Nanobody variants against a RelE/StbE toxin

The surface covered by this nanobody lay on a bacterial RelE/StbE replicon stabilization toxin, where an exposed strand near the N terminus ran beside a group of helices. The strand offered backbone hydrogen bonds, and the helices a mixture of hydrophobic and charged side chains. All structures and outcomes here were predicted, with no measured affinities behind them.

Target sequence: MTYSLKFHPDALEEWGNLPEPVKNYFKNKLEQRLENPHTPKSRLSGGYNLYKIKRMRPAFRLTYHVNDTELIVTALSVGKRDGEVYKEMLKRLNNN

Starting nanobody: DVQLVESGGGLVQPGGSLRLSCAASGFTFGEYDLSWFRQAPGKEREFIGAINLVIDYIYYADSEKGRFTISRDNSKNTLYLQMNSLRPEDTAVYYCAAERVGYDPYKPSTIYWGQGTLVTVSS

In silico complex, binder last:
Amino acid sequence: MTYSLKFHPDALEEWGNLPEPVKNYFKNKLEQRLENPHTPKSRLSGGYNLYKIKRMRPAFRLTYHVNDTELIVTALSVGKRDGEVYKEMLKRLNNN
Amino acid sequence: DVQLVESGGGLVQPGGSLRLSCAASGFTFGEYDLSWFRQAPGKEREFIGAINLVIDYIYYADSEKGRFTISRDNSKNTLYLQMNSLRPEDTAVYYCAAERVGYDPYKPSTIYWGQGTLVTVSS
């Protein structure tokens, strides 16, 4: 089942500021996750459909939420630092 | 304003092919999904496939059987739908749609629709 991809507005701005090799990395990973977005080892919380994608050199993180009713993956944050990326993800997440 | 104009529809015999075009304007290209939908008489609008312009990713409805191909022209703001091996059940009005990729999830998302182009598959 294929999910559509949306970005929180602030995440889209962060995406636009990424170095091109980092964009290419996350583009390839997102394409894989859109086919199967529930990846247990990448899950961030037990009560929420929140996941992460890591890049190691240089370190970057992208977080996303999965809506199984609408079949939407929403990128919520992307950046260099785990703590800031996670904090921004939570700030941008709304229980709808 | 986002504007979408479909063209290329018409009458075609079963087994034939058509290429639909969607001319898009009025938006920053990398901030939208562009999609094809169709609506047969008396049926709900059906998703065919889309391209996410942020990551240049093309995807299709699970029900799509590999007869339709989405592409775009790199030098133009034009989305294409190549339809092959057409059948009478493909008769529908075909719509191009655009939706922002970067929207606030707590605000209504606006889908912009073209006027549609009619495809009739009949002997």

Residues are numbered sequentially along each chain, not by an antibody convention. At the start, the binder's CDR2 met the strand and helices through Asn52, Val54, Ile55, Tyr57 and Tyr59, while CDR3 met the strand through Glu99, Val101 and Tyr103.

The first mutant, R100S, replaced a CDR3 arginine that only grazed target Lys6. Computed binding went up, and the substitution was kept. Ser100 made a backbone hydrogen bond to Lys6, binder Pro105 settled against target Asn96, and binder Val101 stopped packing on Lys6. Removing a long cation from beside a lysine may have let the loop sit more comfortably.

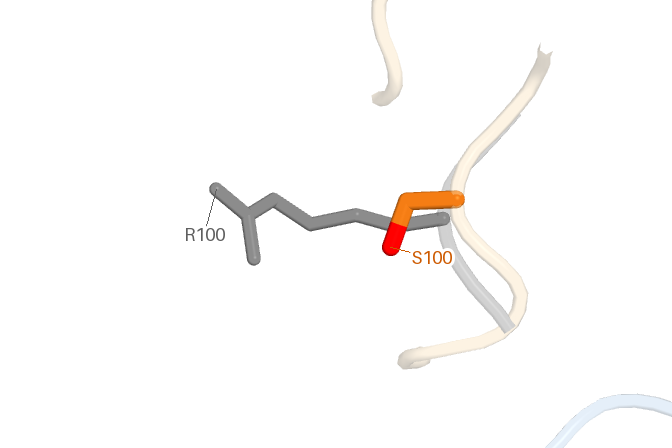
Binder substitution R100S, with the old side chain gray and the new one orange; target residues, blue in close-ups, are too distant to appear here. The close-ups each come from a single predicted structure, whose polar contacts are dashed; the discussion ignores those that don't recur across predictions.

G30P, D56I and Y106R together altered all three CDRs, at residues that brushed the target: Gly30 at Leu12, Asp56 at Lys27 and Glu31, and Tyr106 at Asn95. This mutant came out behind the best design so far in the prediction. Pro30 had no steady contact, and Ile56 and Arg106 remained peripheral, so the contacts did not explain the loss.

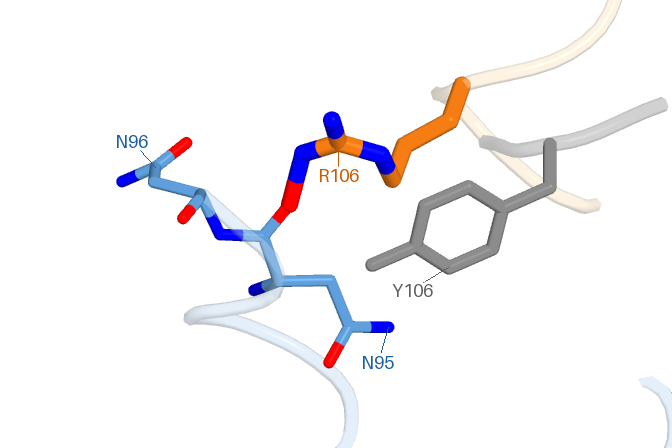
Y106R near target Asn95 and Asn96, with the old binder laid onto the new pose.

Y57K replaced a CDR2 tyrosine that lay against target Thr2, Glu31 and Leu34 and hydrogen-bonded to Glu35. The result was expected to be a weaker binder. Lys57 kept Glu31 and formed a salt bridge with Glu35, but lost Thr2 and Leu34, and CDR3 contacts shifted too. An exposed ion pair probably could not repay the lost ring packing.

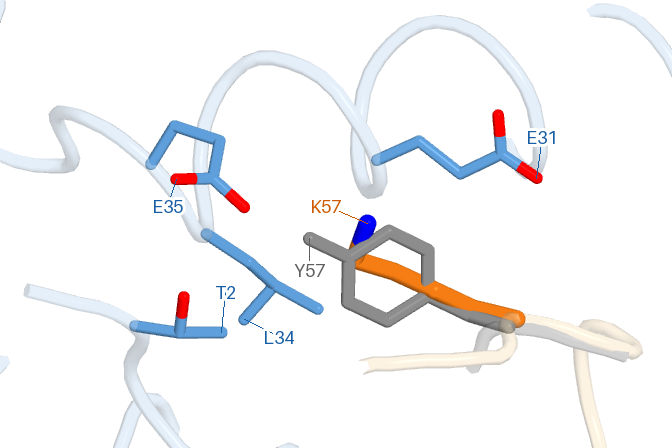
Y57K beside target Thr2, Glu31, Leu34 and Glu35.

The next mutant combined I55D, P105T and Y106T. Ile55 sat among target Leu5, Trp15, Lys27 and Leu30, while Pro105 rested on target Asn96 and Tyr106 skimmed Asn95. Computed binding fell steeply, and no reliable complex emerged. A carboxylate in a hydrophobic pocket was the likeliest cause, though the three changes were not separated here.

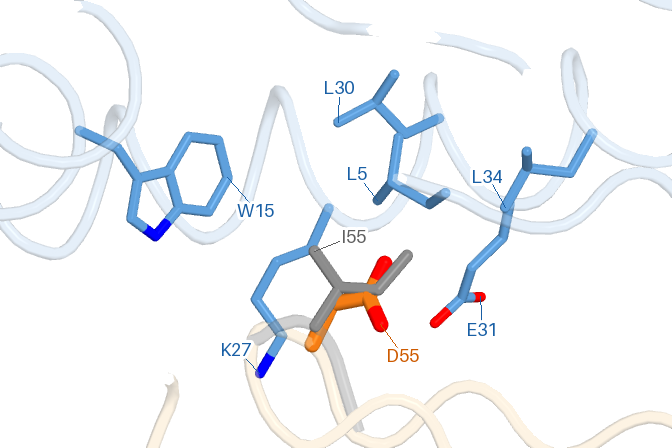
I55D, laid onto the earlier pose, near target Leu5, Trp15, Lys27 and Leu30.

V101I added one carbon to a CDR3 residue whose backbone paired with that of target Phe7. It underperformed in silico. The hydrogen bond survived, and binder Tyr103 gained packing on target Lys6, so the contacts offered no clear reason. Space beside the strand may have been tight.

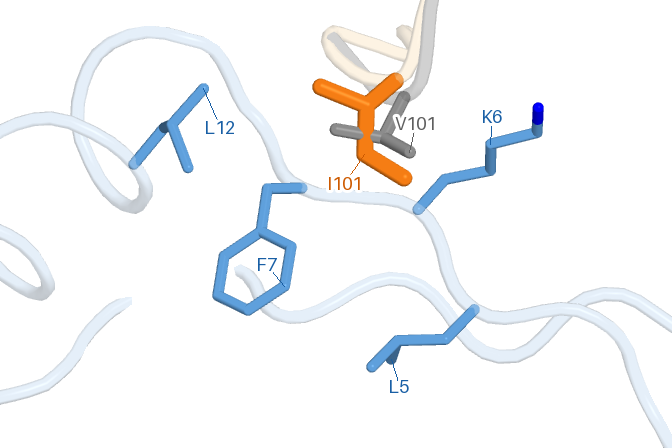
V101I beside target Leu5, Lys6, Phe7 and Leu12.

I55Y, Y57F and P105N changed the isoleucine by target Trp15, the tyrosine bonded to target Glu35, and the proline on target Asn96. The mutant was far inferior by the score and could not be placed with confidence. Tyrosine might have overfilled the pocket, and phenylalanine lacked the hydroxyl for Glu35, but no single substitution could be blamed.

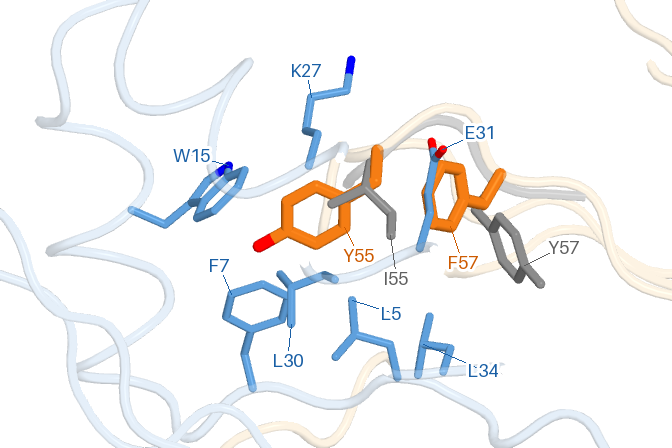
I55Y and Y57F, laid onto the earlier pose, near target Trp15, Lys27, Glu31 and Leu34.

S100G removed the side chain from the serine whose backbone bonded to target Lys6. Computed binding was essentially unchanged, and serine stayed. Glycine made the same bond, which suggested that the earlier gain owed more to losing arginine than to acquiring a hydroxyl.

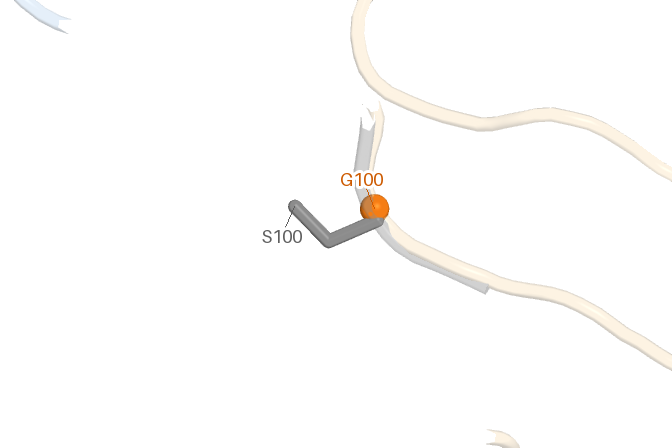
S100G, with no target residue near enough to draw.

Y57W enlarged the ring that met target Thr2, Glu31, Leu34 and Glu35. It came out about level in the prediction, and tyrosine was retained. Trp57 packed only on Glu31. Its broader face perhaps made up for the lost contacts, in which case the Glu35 hydrogen bond was dispensable.

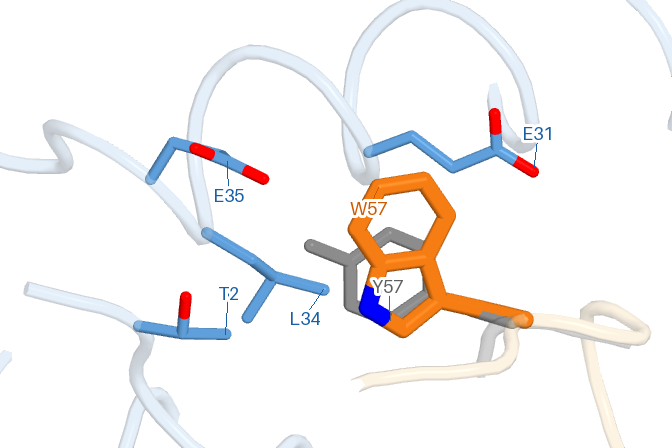
Y57W beside target Thr2, Glu31, Leu34 and Glu35.

N52I, V101Q and P105L came as a set. Asn52 packed against target Leu5 and hydrogen-bonded to its backbone, Val101 paired with target Phe7, and Pro105 touched target Asn96. This was expected to be a much weaker binder, with no dependable pose. Isoleucine could not supply asparagine's side-chain hydrogen bond, although crowding at either of the other positions may also have mattered.

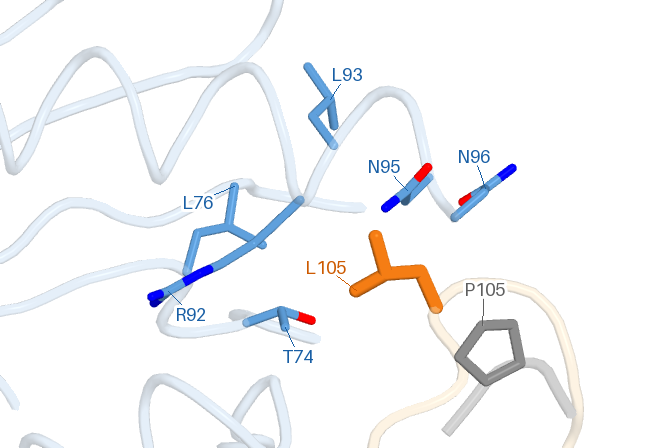
P105L, laid onto the earlier pose, near target Thr74, Leu93, Asn95 and Asn96.

G102N gave a side chain to a CDR3 glycine in faint contact with target Phe7. It outperformed its parent in silico and became the best design so far, now carrying R100S and G102N. Asn102 only skirted target Phe7, Pro9 and Leu12, hardly enough to explain the gain. Replacing glycine may have steadied the loop between its two strand-pairing residues.

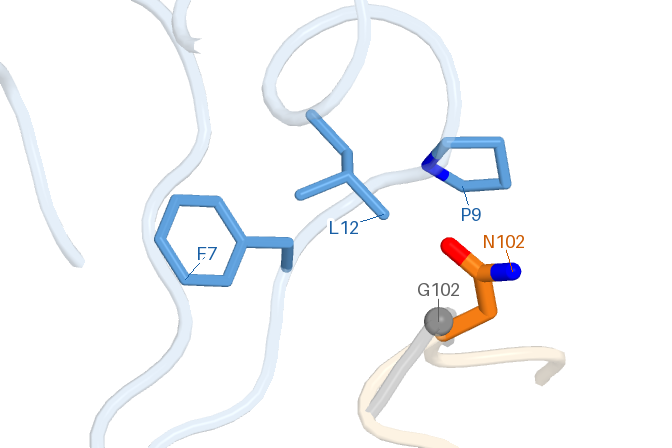
G102N near target Phe7, Pro9 and Leu12.

N102Y then put a ring in place of that loosely engaged asparagine. The score hardly distinguished the two, so Asn102 remained. Tyr102 did pack on target Pro9 and Leu12, but covering that patch was apparently not enough to bring a further benefit.

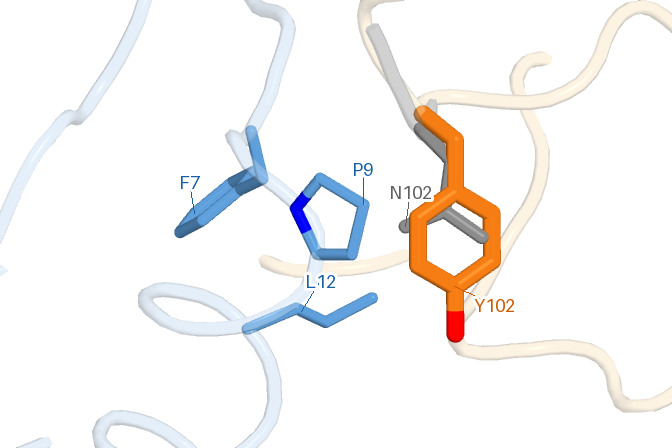
N102Y near target Phe7, Pro9 and Leu12.

I55R exchanged the isoleucine that nestled among target Leu5, Trp15, Lys27 and Leu30, and that now also made a backbone hydrogen bond to Lys27. Computed binding dropped sharply, leaving no trustworthy pose. A long, charged side chain was probably ill suited to a greasy pocket with a lysine at its edge.

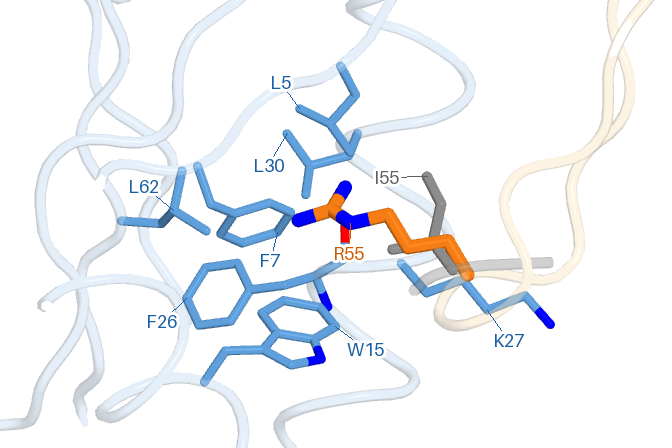
I55R, laid onto the earlier pose, among target Leu5, Trp15, Phe26, Lys27 and Leu30.

Next door in CDR2, V54E replaced a valine lying on target Phe7, Leu12 and Trp15. The mutant came out far behind in the prediction, and its placement was uncertain. Glutamate would presumably have had to shed water against those nonpolar residues with no countercharge in return.

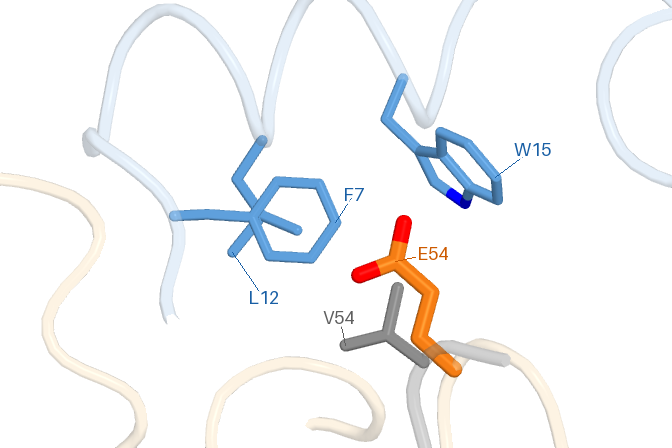
V54E, laid onto the earlier pose, against target Phe7, Leu12 and Trp15.

I55V, Y57R and Y59W changed the pocket isoleucine, the tyrosine across target Glu31 and Leu34, and another tyrosine resting on target Thr2. The combination was inferior by the score. Val55 stayed in the pocket but lost target Leu30 and the backbone bond to Lys27. Arg57 touched target Leu34, bonded to the Tyr3 backbone and paired with Glu35, while Trp59 kept Thr2. Binder Asp33 and Asp56 gained salt bridges to target Lys6 and Lys27, respectively, and binder Asn52 lost its packing on Leu5. The added polar contacts seemingly failed to offset poorer packing.

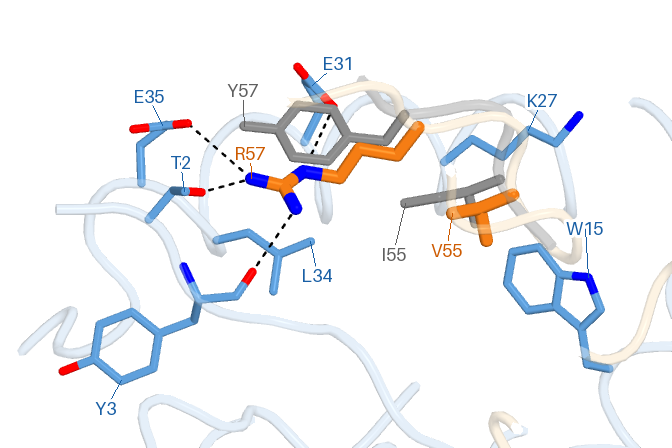
I55V and Y57R near target Tyr3, Trp15, Lys27, Leu34 and Glu35.

V101F returned to the valine paired with target Phe7. Computed binding went down by a wide margin, and the complex was no longer well defined. Since isoleucine had cost something and phenylalanine much more, the position seemed to have little room beyond valine.

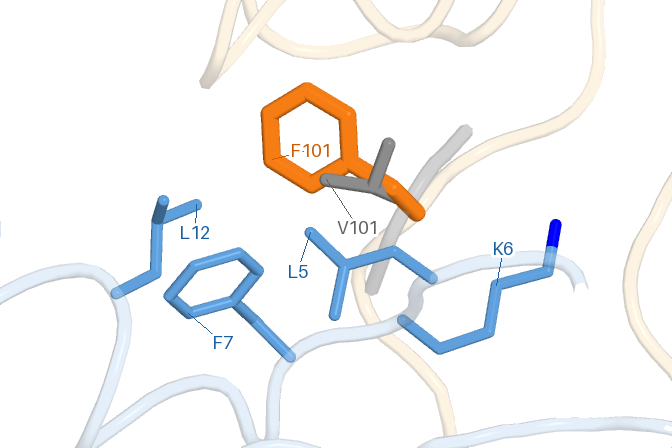
V101F beside target Leu5, Lys6, Phe7 and Leu12.

I55D was then made alone, at the isoleucine between target Leu5, Trp15, Lys27 and Leu30. It underperformed badly in silico, with no convincing docking arrangement. Aspartate was therefore enough for a large loss without the two threonines that had accompanied it before, probably through the cost of burying its charge.

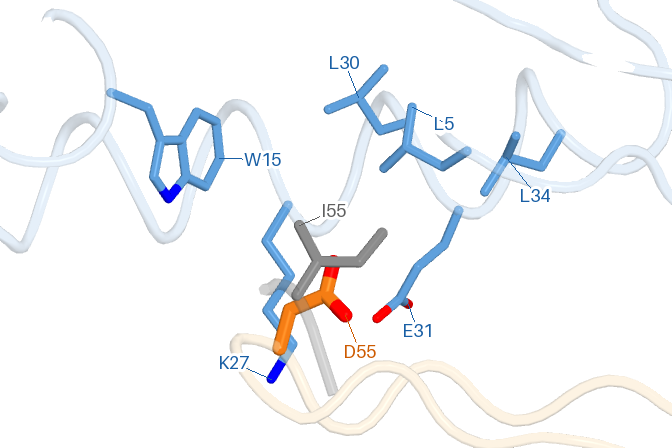
I55D, laid onto the earlier pose, among target Leu5, Trp15, Lys27 and Leu30.

Another mutant joined I55V, S100G and Y103F. Besides the pocket isoleucine and the serine at target Lys6, it altered a tyrosine that paired with the target's Phe7 backbone and leaned on Thr74. It was expected to be a far weaker binder and gave no secure pose. The size of the loss was hard to explain, as Gly100 had been neutral and an earlier Val55 mutant had stayed docked. The Tyr103 hydroxyl may have mattered, or smaller penalties may have compounded.

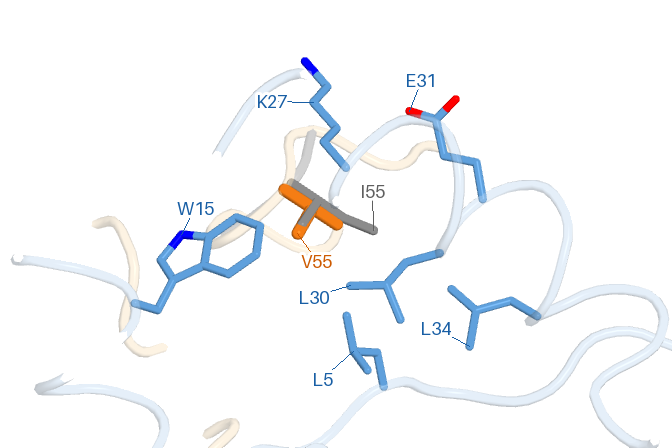
I55V among target Leu5, Trp15, Lys27 and Leu30.

I55K placed lysine where isoleucine met target Trp15 and its neighbors. This mutant was far inferior by the score, and its contacts could not be reliably assigned. As with arginine and aspartate, the pocket appeared to reject a charge, whatever its sign.

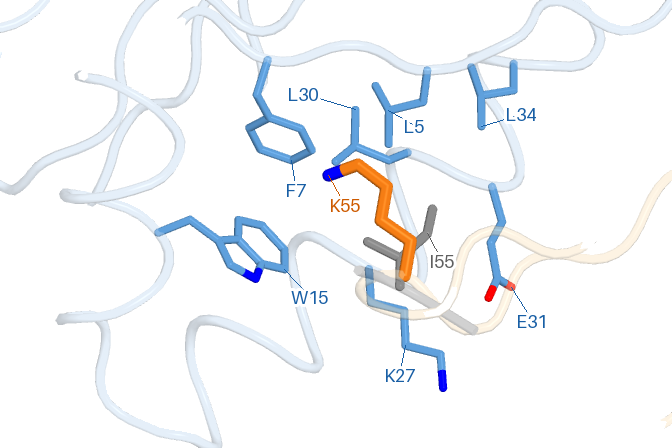
I55K, laid onto the earlier pose, near target Leu5, Phe7, Trp15 and Lys27.

D33E, E99D and N102L changed a CDR1 aspartate that grazed target Ser4, the glutamate salt-bridged to target Lys6, and the asparagine near target Phe7, Pro9 and Leu12. The mutant came out ahead in the prediction, and all three substitutions were kept. Glu33 remained marginal, Asp99 preserved the salt bridge, and Leu102 packed on Pro9 and Leu12, while binder Tyr57 let go of target Thr2. Leucine's fit may have helped, but tyrosine had covered the same patch without benefit, so the changed reach of the two acids could equally have contributed.

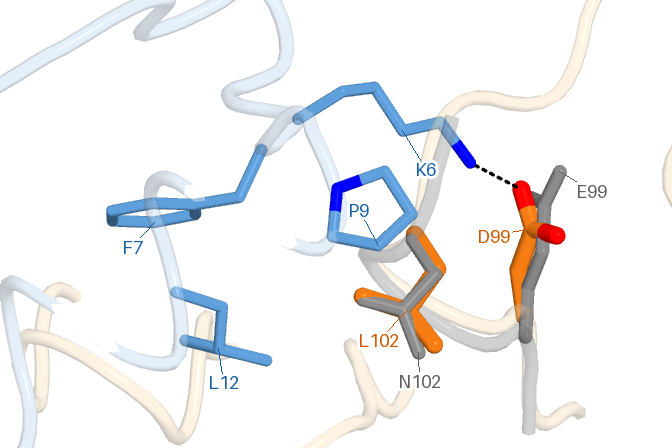
N102L and E99D beside target Lys6, Phe7, Pro9 and Leu12.

That mutant was the best overall. It differed from the start by D33E, E99D, R100S and G102L, had a confidently modelled interface, and was expected to be a far stronger binder than the starting nanobody.

Final sequence: DVQLVESGGGLVQPGGSLRLSCAASGFTFGEYELSWFRQAPGKEREFIGAINLVIDYIYYADSEKGRFTISRDNSKNTLYLQMNSLRPEDTAVYYCAADSVLYDPYKPSTIYWGQGTLVTVSS

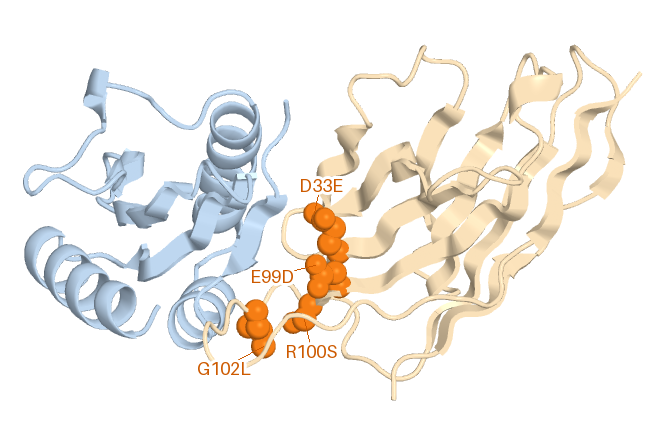
The whole final complex, with the target pale blue, the binder pale orange and the side chains that differ from the start as orange spheres.

Taken together, the predictions favored compact hydrophobic side chains on the patch around target Trp15, with valine at binder position 54 and isoleucine at 55. Beside them, position 57 did best with tyrosine or tryptophan lying on the helix at target Glu31. Along the target strand, the leading designs kept binder Asn52 bonded to Leu5, an acid at binder position 99 paired with Lys6, and the backbones of binder Val101 and Tyr103 paired with Phe7. Within CDR3, the predictions preferred serine or glycine to arginine at 100, and a side chain to none at 102, where asparagine, tyrosine and leucine were all accommodated.

They disfavored an acid at binder position 54, either charge at 55, and side chains bulkier than valine at 101. Trading ring packing at 57 for a salt bridge also fared poorly. Changes to binder Asn52, Tyr103 and Pro105 appeared only in combinations with large predicted losses, so they called for caution, although their individual costs remained unknown.